Researcher: A phenylalanine in a surface loop marks this site on the target, a thioredoxin family protein from Clostridium. The binder is an 84-residue minibinder.

Target sequence: MMMKITASKEVENLINNEPISIVYFTGTTCMACDVIKEKVSEIIKGYPKVKMGIINGEEEVKLAADYSVFSLPLLILYVDGKESFRASRNFSVLEFTEILDRYYTMMEL

Starting binder: VNLDDLDLDPEERRLLDRLERAVREELGIDDPDAVERFLEAAVELGSPILVRARNGSPRFVELGGPARFAADLRRAIAAMDADQ

A model of the two together, with the target as the first chain:
């Protein structure tokens, strides 16, 4: 359900091998990053087929840059291997959950 | 946060111009208001932003709120001026 990622191939595998996946870039010194991570972790318990990869963007800076991550934290939702949604620290739990639920239902998961 | 309202001296204002240009290049946008809003949001939220050293190597630098912005700005510019 939730895994630590440190390499580009791991991100590609997650995005391309899962019907719905989340790539979450965090910071090391960002308390809000942990709060958002925990909120998303609780949400996806209701969506068993959703997988989440966690990347420390400050440690994996090149990987963050390659995914156009220009500030931390950043959550990116992938559906069928394509980016569907991204949200920064001003993340709306309600908006994210509505988007996720719509895709999860539409894909009959 | 309004960056224009911060108490920055003239050198710090020049450094801010440099940071704004770097952010504009990184984001690929021409709208100076959008660049300013990106930075203002990052400062208000305490979000690290991506900058690049002289050799192009990326790194995240912290913008830890309006009270610390002048110090954080100097650190961001130093990171941009580093060889790597």
């Amino acid at each position: 359900m939730m895994m630590k990622i440190t390499a580009s191939k791991e991100v590609e595998n997650l995005i391309n091998n899962e019907p719905i996946s989340i790539v979450y870039f965090t910071g090391t010194t960002c308390m809000a990053c942990d709060v958002i991570k925990e909120k998303v972790s609780e949400i996806i318990k209701g969506y068993p087929k959703v997988k989440m990869g966690i990347i420390n963007g400050e440690e994996e800076v090149k990987l963050a840059a390659d995914y156009s991550v220009f500030s931390l934290p950043l959550l990116i939702l992938y559906v069928d291997g394509k980016e569907s949604f991204r949200a920064s620290r001003n993340f709306s739990v309600l908006e994210f959950t509505e988007i996720l639920d719509r895709y999860y239902t539409m894909m009959e998961l | 946060v309004n960056l224009d309202d911060l108490d920055l001296d003239p050198e710090e204002r020049r450094l801010l111009d440099r940071l704004e240009r770097a952010v504009r290049e990184e984001l690929g946008i021409d709208d100076p208001d959008a660049v300013e809003r990106f930075l203002e949001a990052a400062v208000e939220l305490g979000s690290p932003i991506l900058v690049r050293a002289r050799n192009g190597s990326p790194r995240f630098v912290e913008l830890g709120g309006p009270a610390r912005f002048a110090a954080d700005l100097r650190r961001a510019i130093a990171a941009m001026d580093a060889d790597q």

How do they meet?

Modeller: All structures and binding effects here are computational predictions, with no experimental measurements behind them. The binder's Glu26, Leu27, Phe38 and Leu50 surround that phenylalanine, the target's Phe70. Binder Pro48 and Leu50 form backbone hydrogen bonds with target Leu72 and Phe70, while binder Phe60 lies between the same loop and a neighbouring target helix.

Researcher: Would G64S disrupt binding to the target?

Modeller: No, it is predicted to enhance binding, and it becomes the current lead. Neither glycine nor serine at this binder loop position touches the target consistently. Elsewhere, binder Pro58 gains contact with target Lys62, and binder Glu62 comes near the like-charged target Glu58. These shifts don't clearly explain the gain.

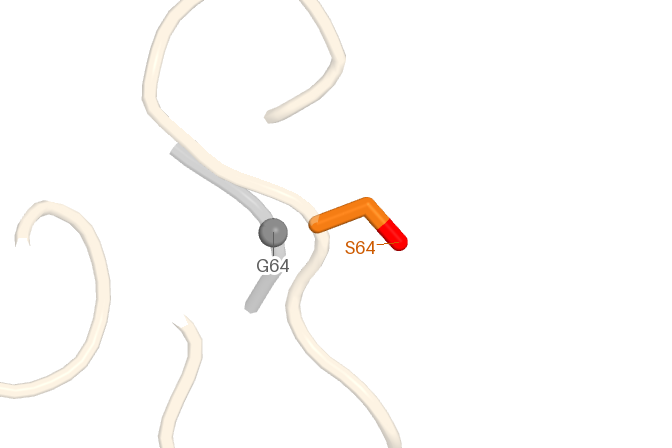
G64S, with the old side chain gray and the new one orange; target residues, blue in the close-ups, are too distant to appear here. These views use one predicted model apiece and draw its polar contacts as dashes; the text goes by what most predictions agree on, which may be fewer bonds.

Researcher: Is the I49F/L50V variant worth synthesizing if my goal is tighter binding?

Modeller: No, it probably binds far worse. In the binder's first strand, Ile49 grazes target Phe70 and Ser71, while Leu50 rests against Ala65 and Phe70. With both replaced, no reliable bound arrangement emerges, and this round can't divide the blame.

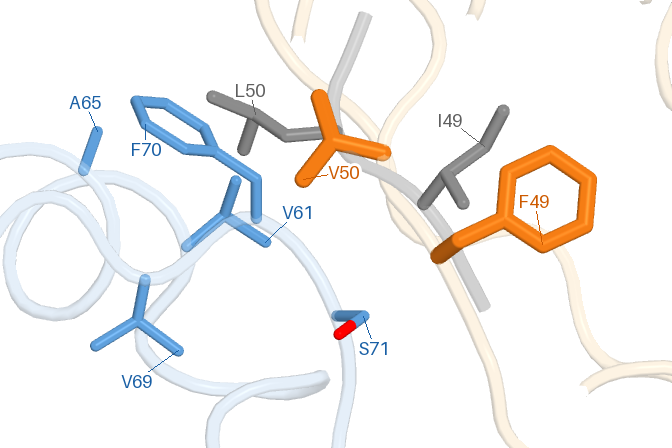
I49F/L50V near target Ala65, Phe70 and Ser71.

Researcher: What does E62P do to binding?

Modeller: It strengthens predicted binding and joins G64S in the current lead. The binder's loop residue Glu62 puts a negative charge near target Glu58. Proline is uncharged and just brushes target Thr29. Relief of repulsion is a plausible reason, and the ring may also steady the loop.

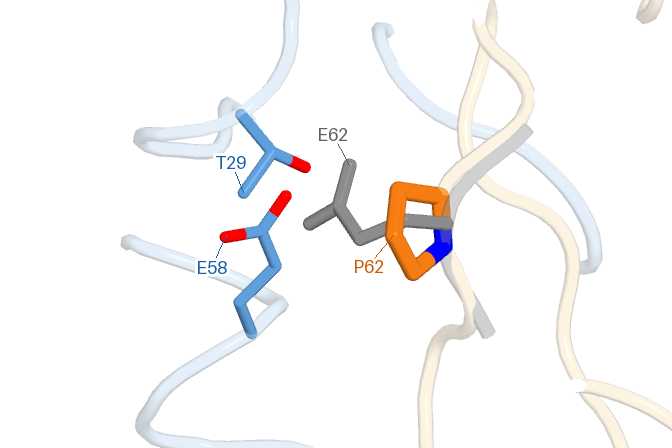
E62P beside target Thr29 and Glu58.

Researcher: How's binding affected by F38Y?

Modeller: Negatively, in the prediction, so phenylalanine stays. From the binder's second helix, Phe38 presses against target Phe70 and Ser71. Tyrosine trades that packing for a hydrogen bond to the Phe70 backbone, and binder Leu50 picks up target Ala65. The new bond may not repay the lost packing and the cost of stripping water from a hydroxyl.

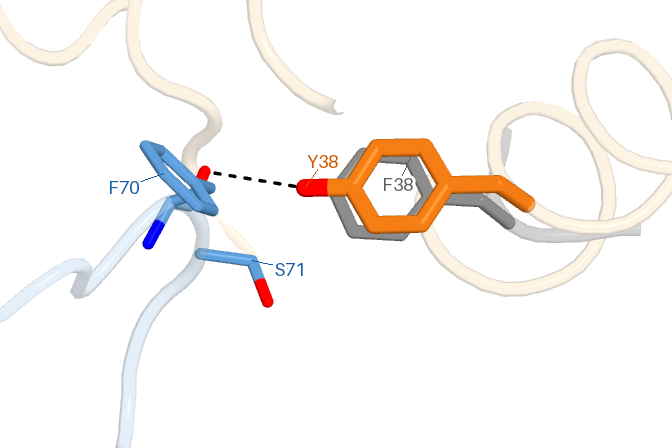
F38Y beside target Phe70 and Ser71.

Researcher: What happens to binding when the binder carries E26V?

Modeller: Binding probably deteriorates, and the mutation is dropped. Glutamate and valine both lean on target Phe70 from the binder's first helix, while contact with target Ala65 passes from binder Pro58 to Leu50. That offers little explanation, though valine's branching close to the backbone generally suits helices poorly.

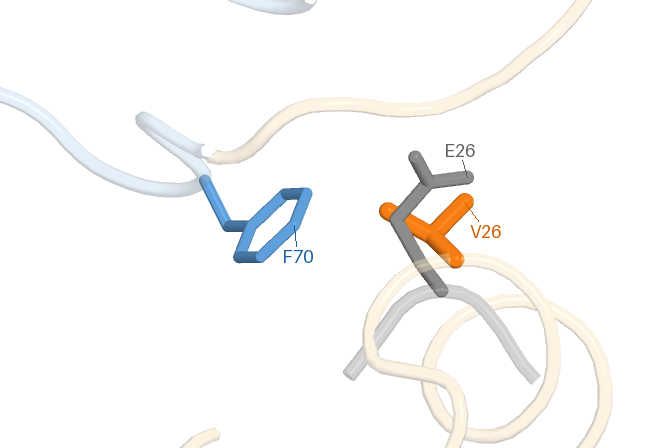
E26V next to target Phe70.

Researcher: Would L50F disrupt binding?

Modeller: Yes, predicted binding is badly disrupted, so leucine stays. The new ring keeps the backbone bond and packing with target Phe70 and adds Val61 and Ala65. Binder Phe60 also reaches Phe70, but binder Glu26 loses it and Pro58 loses Ala65. A bulky, rigid ring may win its contacts by displacing its neighbours.

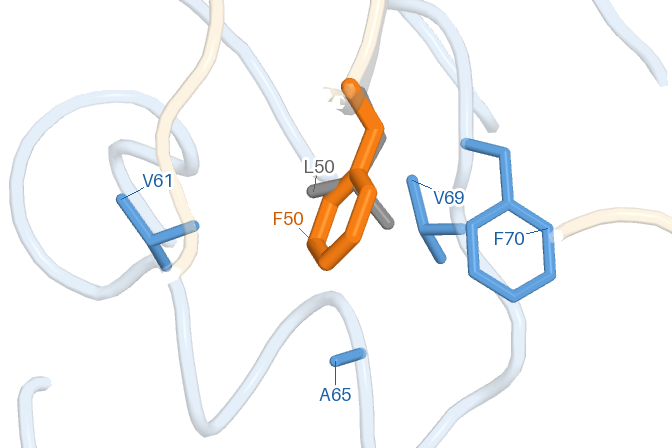
L50F among target Val61, Ala65, Val69 and Phe70.

Researcher: Is F60L worth synthesizing for tighter binding?

Modeller: No, it is expected to bind much worse. From the binder's second strand, Phe60 fills a pocket lined by target Gly57, Glu58, Val61, Ala64, Val69, Ser71 and Leu72. With leucine, the complex has no dependable placement. Being hydrophobic is apparently not enough without the ring's size and flat shape.

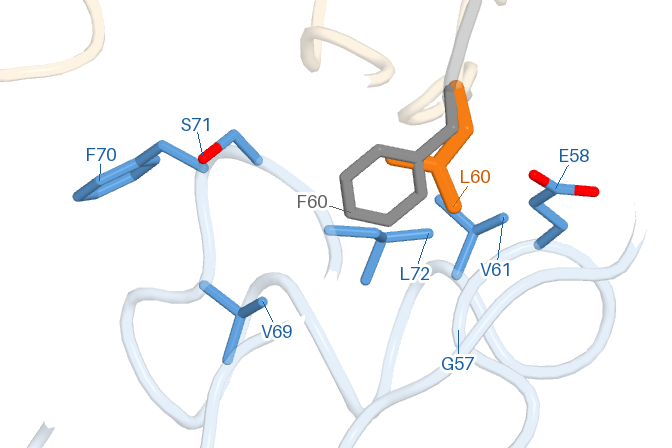
F60L laid onto the earlier design's pose, with target Val61, Val69 and Leu72.

Researcher: What does S47Q do to binding?

Modeller: It weakens computed binding and is set aside. Ser47, in the loop before the binder's first strand, hydrogen-bonds to the backbone of target Leu72. Glutamine keeps that bond and adds packing against Leu72 and Arg89. The contacts alone don't account for the loss; perhaps a longer side chain crowds this turn.

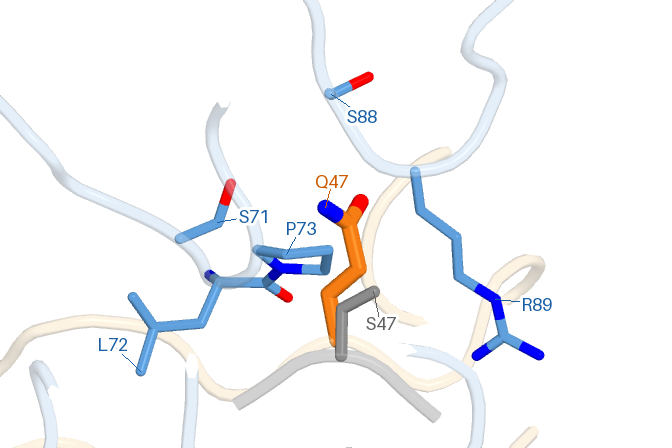
S47Q near target Ser71, Leu72 and Arg89.

Researcher: How's binding affected by R52M?

Modeller: Very negatively, according to the prediction, so arginine remains. Arg52, on the binder's first strand, only skims target Ala65, and methionine makes no lasting contact. So small a change at the interface leaves the large drop unexplained.

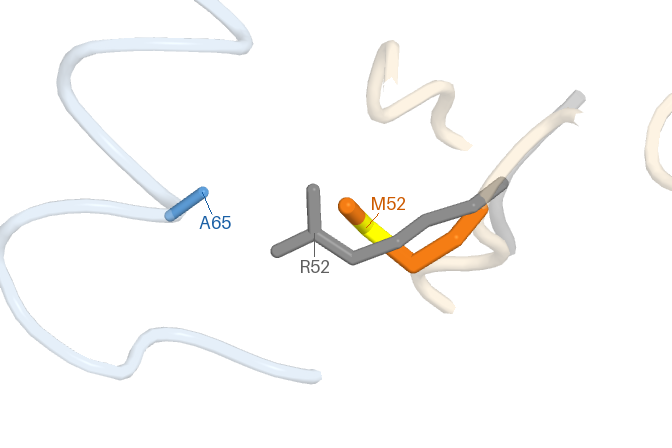
R52M near target Ala65.

Researcher: What happens to binding with E26G/L45Q?

Modeller: Binding probably improves, and the current lead takes both mutations. Binder Gly26 has only a glancing contact with target Phe70, where glutamate lay against it. At the end of the binder's second helix, Leu45's packing on target Arg89 gives way to a hydrogen bond from the backbone of Gln45. Target Ala65 also switches from binder Pro58 to Leu50. A polar residue may suit the arginine's surroundings, but neither mutation can be credited alone.

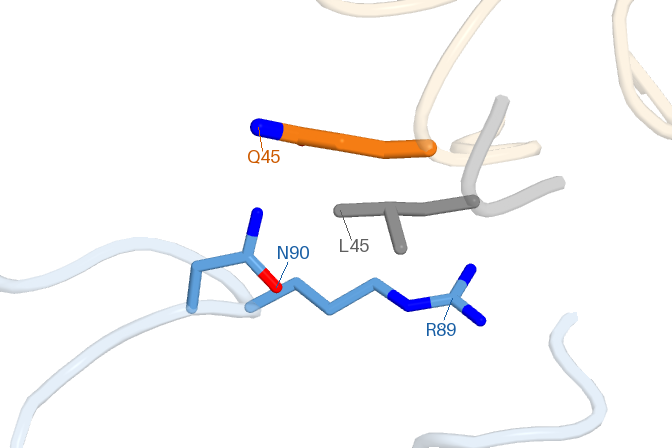
L45Q beside target Arg89 and Asn90.

Researcher: Would Q45G/P48G disrupt binding?

Modeller: Yes, severely in the prediction, so neither is kept. Binder Gln45 bonds through its backbone to target Arg89, while Pro48 sits against target Cys30 and Leu72 and pairs with the Leu72 backbone. The variant finds no convincing bound position. Two glycines remove the proline's packing surface and may loosen this stretch, though their separate effects are unknown.

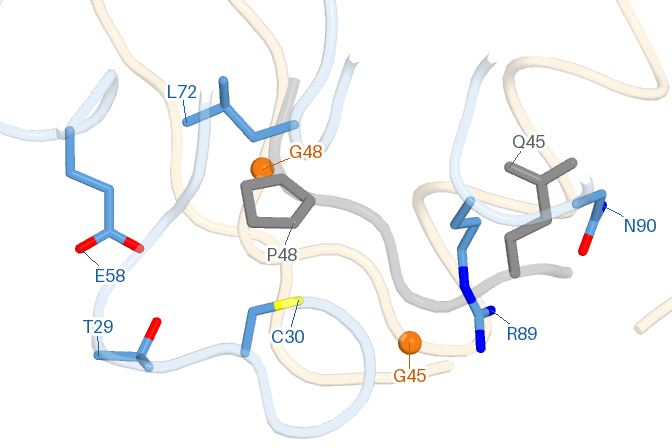
Q45G/P48G with target Cys30, Leu72 and Arg89.

Researcher: Is F60K worth making if I want tighter binding?

Modeller: No, it probably binds far more weakly. Binder Phe60's contacts give way to no credible docking at all. Lysine might seem a partner for target Glu58, but it would bring a charge and a thin, flexible chain among Val61, Val69 and Leu72, probably a poor substitute for the ring.

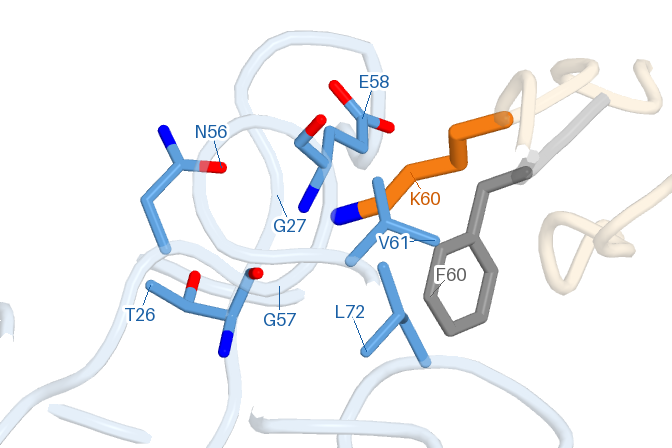
F60K laid onto the earlier design's pose, with target Gly57, Glu58, Val61 and Leu72.

Researcher: What does R59E/F60N do to binding?

Modeller: It greatly weakens predicted binding, and the current lead stands. Binder Arg59 has just a light touch on target Val61, while Phe60 occupies the pocket. The variant can't be placed reliably. Swapping the ring for a small polar amide could be enough, given the other results at 60, but the charge reversal may contribute.

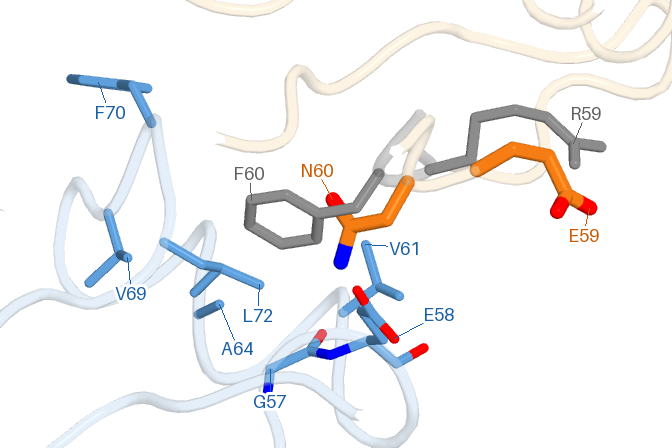
R59E/F60N laid onto the earlier design's pose, with target Glu58, Val61, Val69 and Leu72.

Researcher: How's binding affected by F60D?

Modeller: Very negatively in the model, again with no trustworthy complex, so binder Phe60 stays. Aspartate would leave much of the pocket empty and put a negative charge near target Glu58, both likely costs.

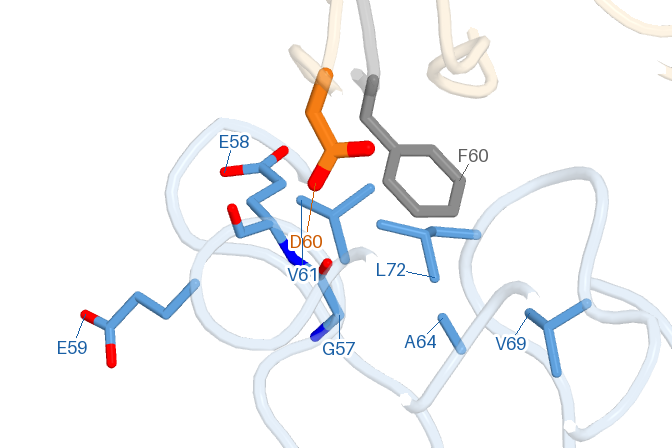
F60D laid onto the earlier design's pose, with target Glu58, Val61, Val69 and Leu72.

Researcher: What happens to binding when the binder carries S47T?

Modeller: Binding probably deteriorates sharply, so serine is retained. In the current lead, binder Ser47 only brushes target Leu72 and Arg89. Threonine hydrogen-bonds to target Ser71, as does the backbone of binder Pro48, but binder Pro62 loses target Thr29. The extra methyl may shift the loop at the expense of the wider fit.

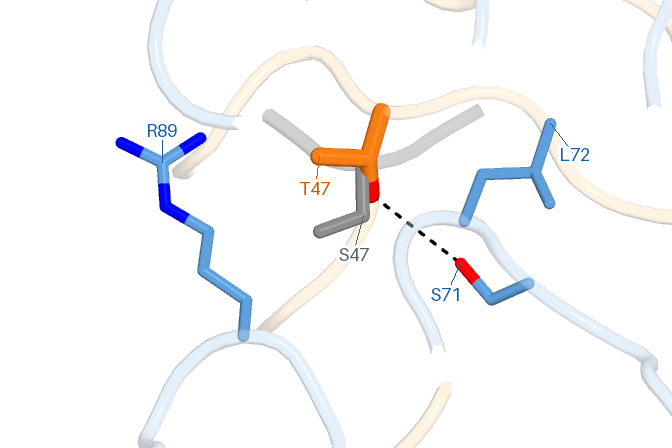
S47T beside target Ser71, Leu72 and Arg89.

Researcher: Would L50V on its own disrupt binding?

Modeller: Yes, the computed loss is large, and leucine stays. Valine preserves the backbone bond and packing with target Phe70 but loses Ala65, while binder Phe60 exchanges target Val69 for Phe70. Valine seems too short to span this patch. That could account for much of the I49F/L50V result.

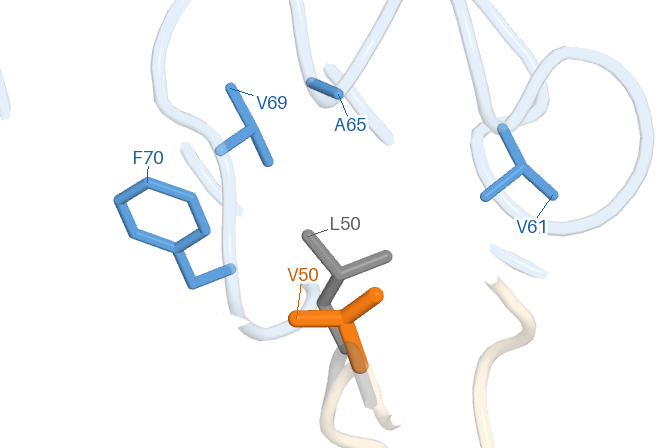
L50V among target Val61, Ala65, Val69 and Phe70.

Researcher: Is L50M worth synthesizing for tighter binding?

Modeller: Probably not; predicted binding looks about unchanged, so the current lead keeps leucine. Methionine holds target Ala65 and Phe70, retains the backbone bond and adds Ala64. Binder Phe60 again trades target Val69 for Phe70, so that shift alone is unlikely to explain valine's loss. Methionine appears to supply leucine's reach without phenylalanine's rigid bulk.

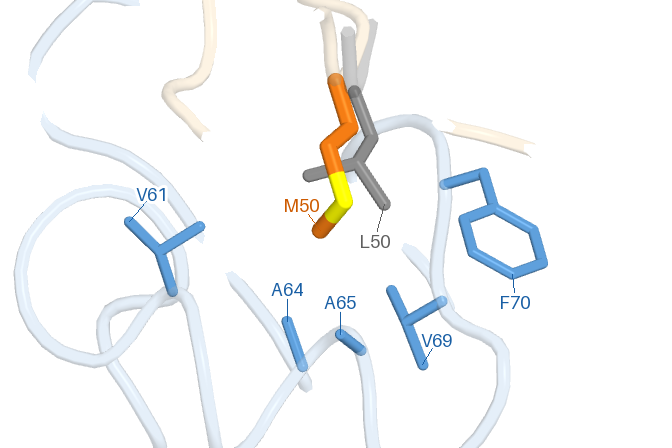
L50M with target Ala64, Ala65 and Phe70.

Researcher: What does P62N do to binding?

Modeller: It weakens modelled binding, and proline remains. Binder Pro62 now rests against target Thr29. Asparagine gives that up for a faint contact with target Glu58, and binder Pro48 loses target Cys30. Since asparagine is also uncharged, proline's advantage probably includes its packing or stiffness.

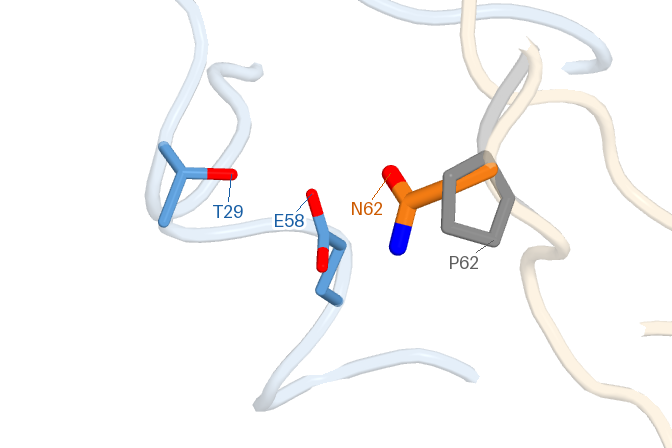
P62N near target Thr29 and Glu58.

Researcher: How's binding affected by Q45M/S47L?

Modeller: Very negatively, by prediction, so neither is adopted. Binder Gln45's backbone bond to target Arg89 disappears, as does Ser47's light touch on Leu72, and both new side chains lie against Arg89. Hydrophobic bulk may be unwelcome there. The mutations aren't separated, but the result fits the losses with other larger residues at 47.

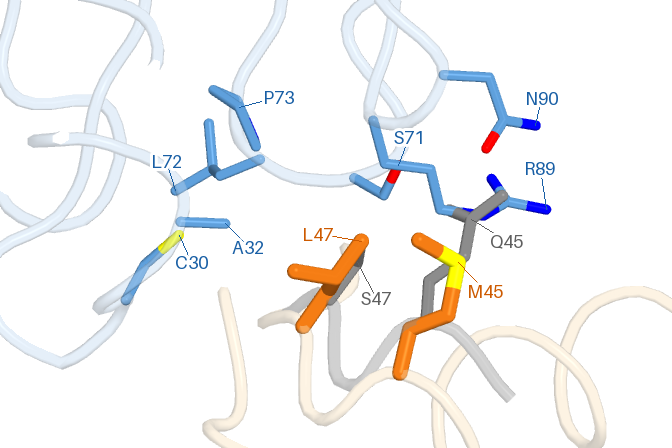
Q45M/S47L with target Leu72, Arg89 and Asn90.

Researcher: Which design comes out best overall?

Modeller: The one carrying E26G/L45Q/E62P/G64S. It is predicted to bind far better than the start, with a confidently modelled interface.

Final binder: VNLDDLDLDPEERRLLDRLERAVREGLGIDDPDAVERFLEAAVEQGSPILVRARNGSPRFVPLSGPARFAADLRRAIAAMDADQ

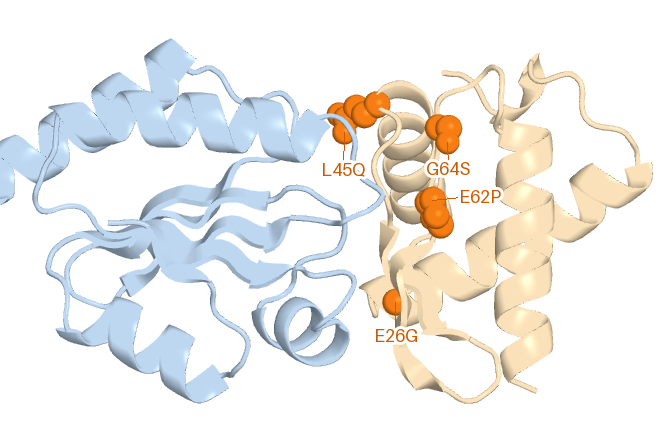
The final complex, with the target pale blue, the binder pale orange and side chains that differ from the start as orange spheres.

Researcher: What does this target want from a binder?

Modeller: The predictions favor phenylalanine at binder position 60, filling the pocket beside target Val61, Val69 and Leu72. Around target Phe70, they favor phenylalanine over tyrosine at 38 and leucine or methionine at 50, with binder Leu27 also in contact. Backbone hydrogen bonds tie binder Pro48 to target Leu72, Leu50 to Phe70, and Gln45 and Gly46 to Arg89.

At the binder's edges, they favor a small serine at 47, arginine at 52, proline at 62 against target Thr29, serine at 64, and Gly26 with Gln45 as a pair. They disfavor losing the ring at 60, a shorter or aromatic side chain at 50, extra bulk at 47, valine at 26, glycines at both 45 and 48, and negative charge near target Glu58. Added contacts alone are a poor guide, since several variants gain them and are still predicted to bind worse.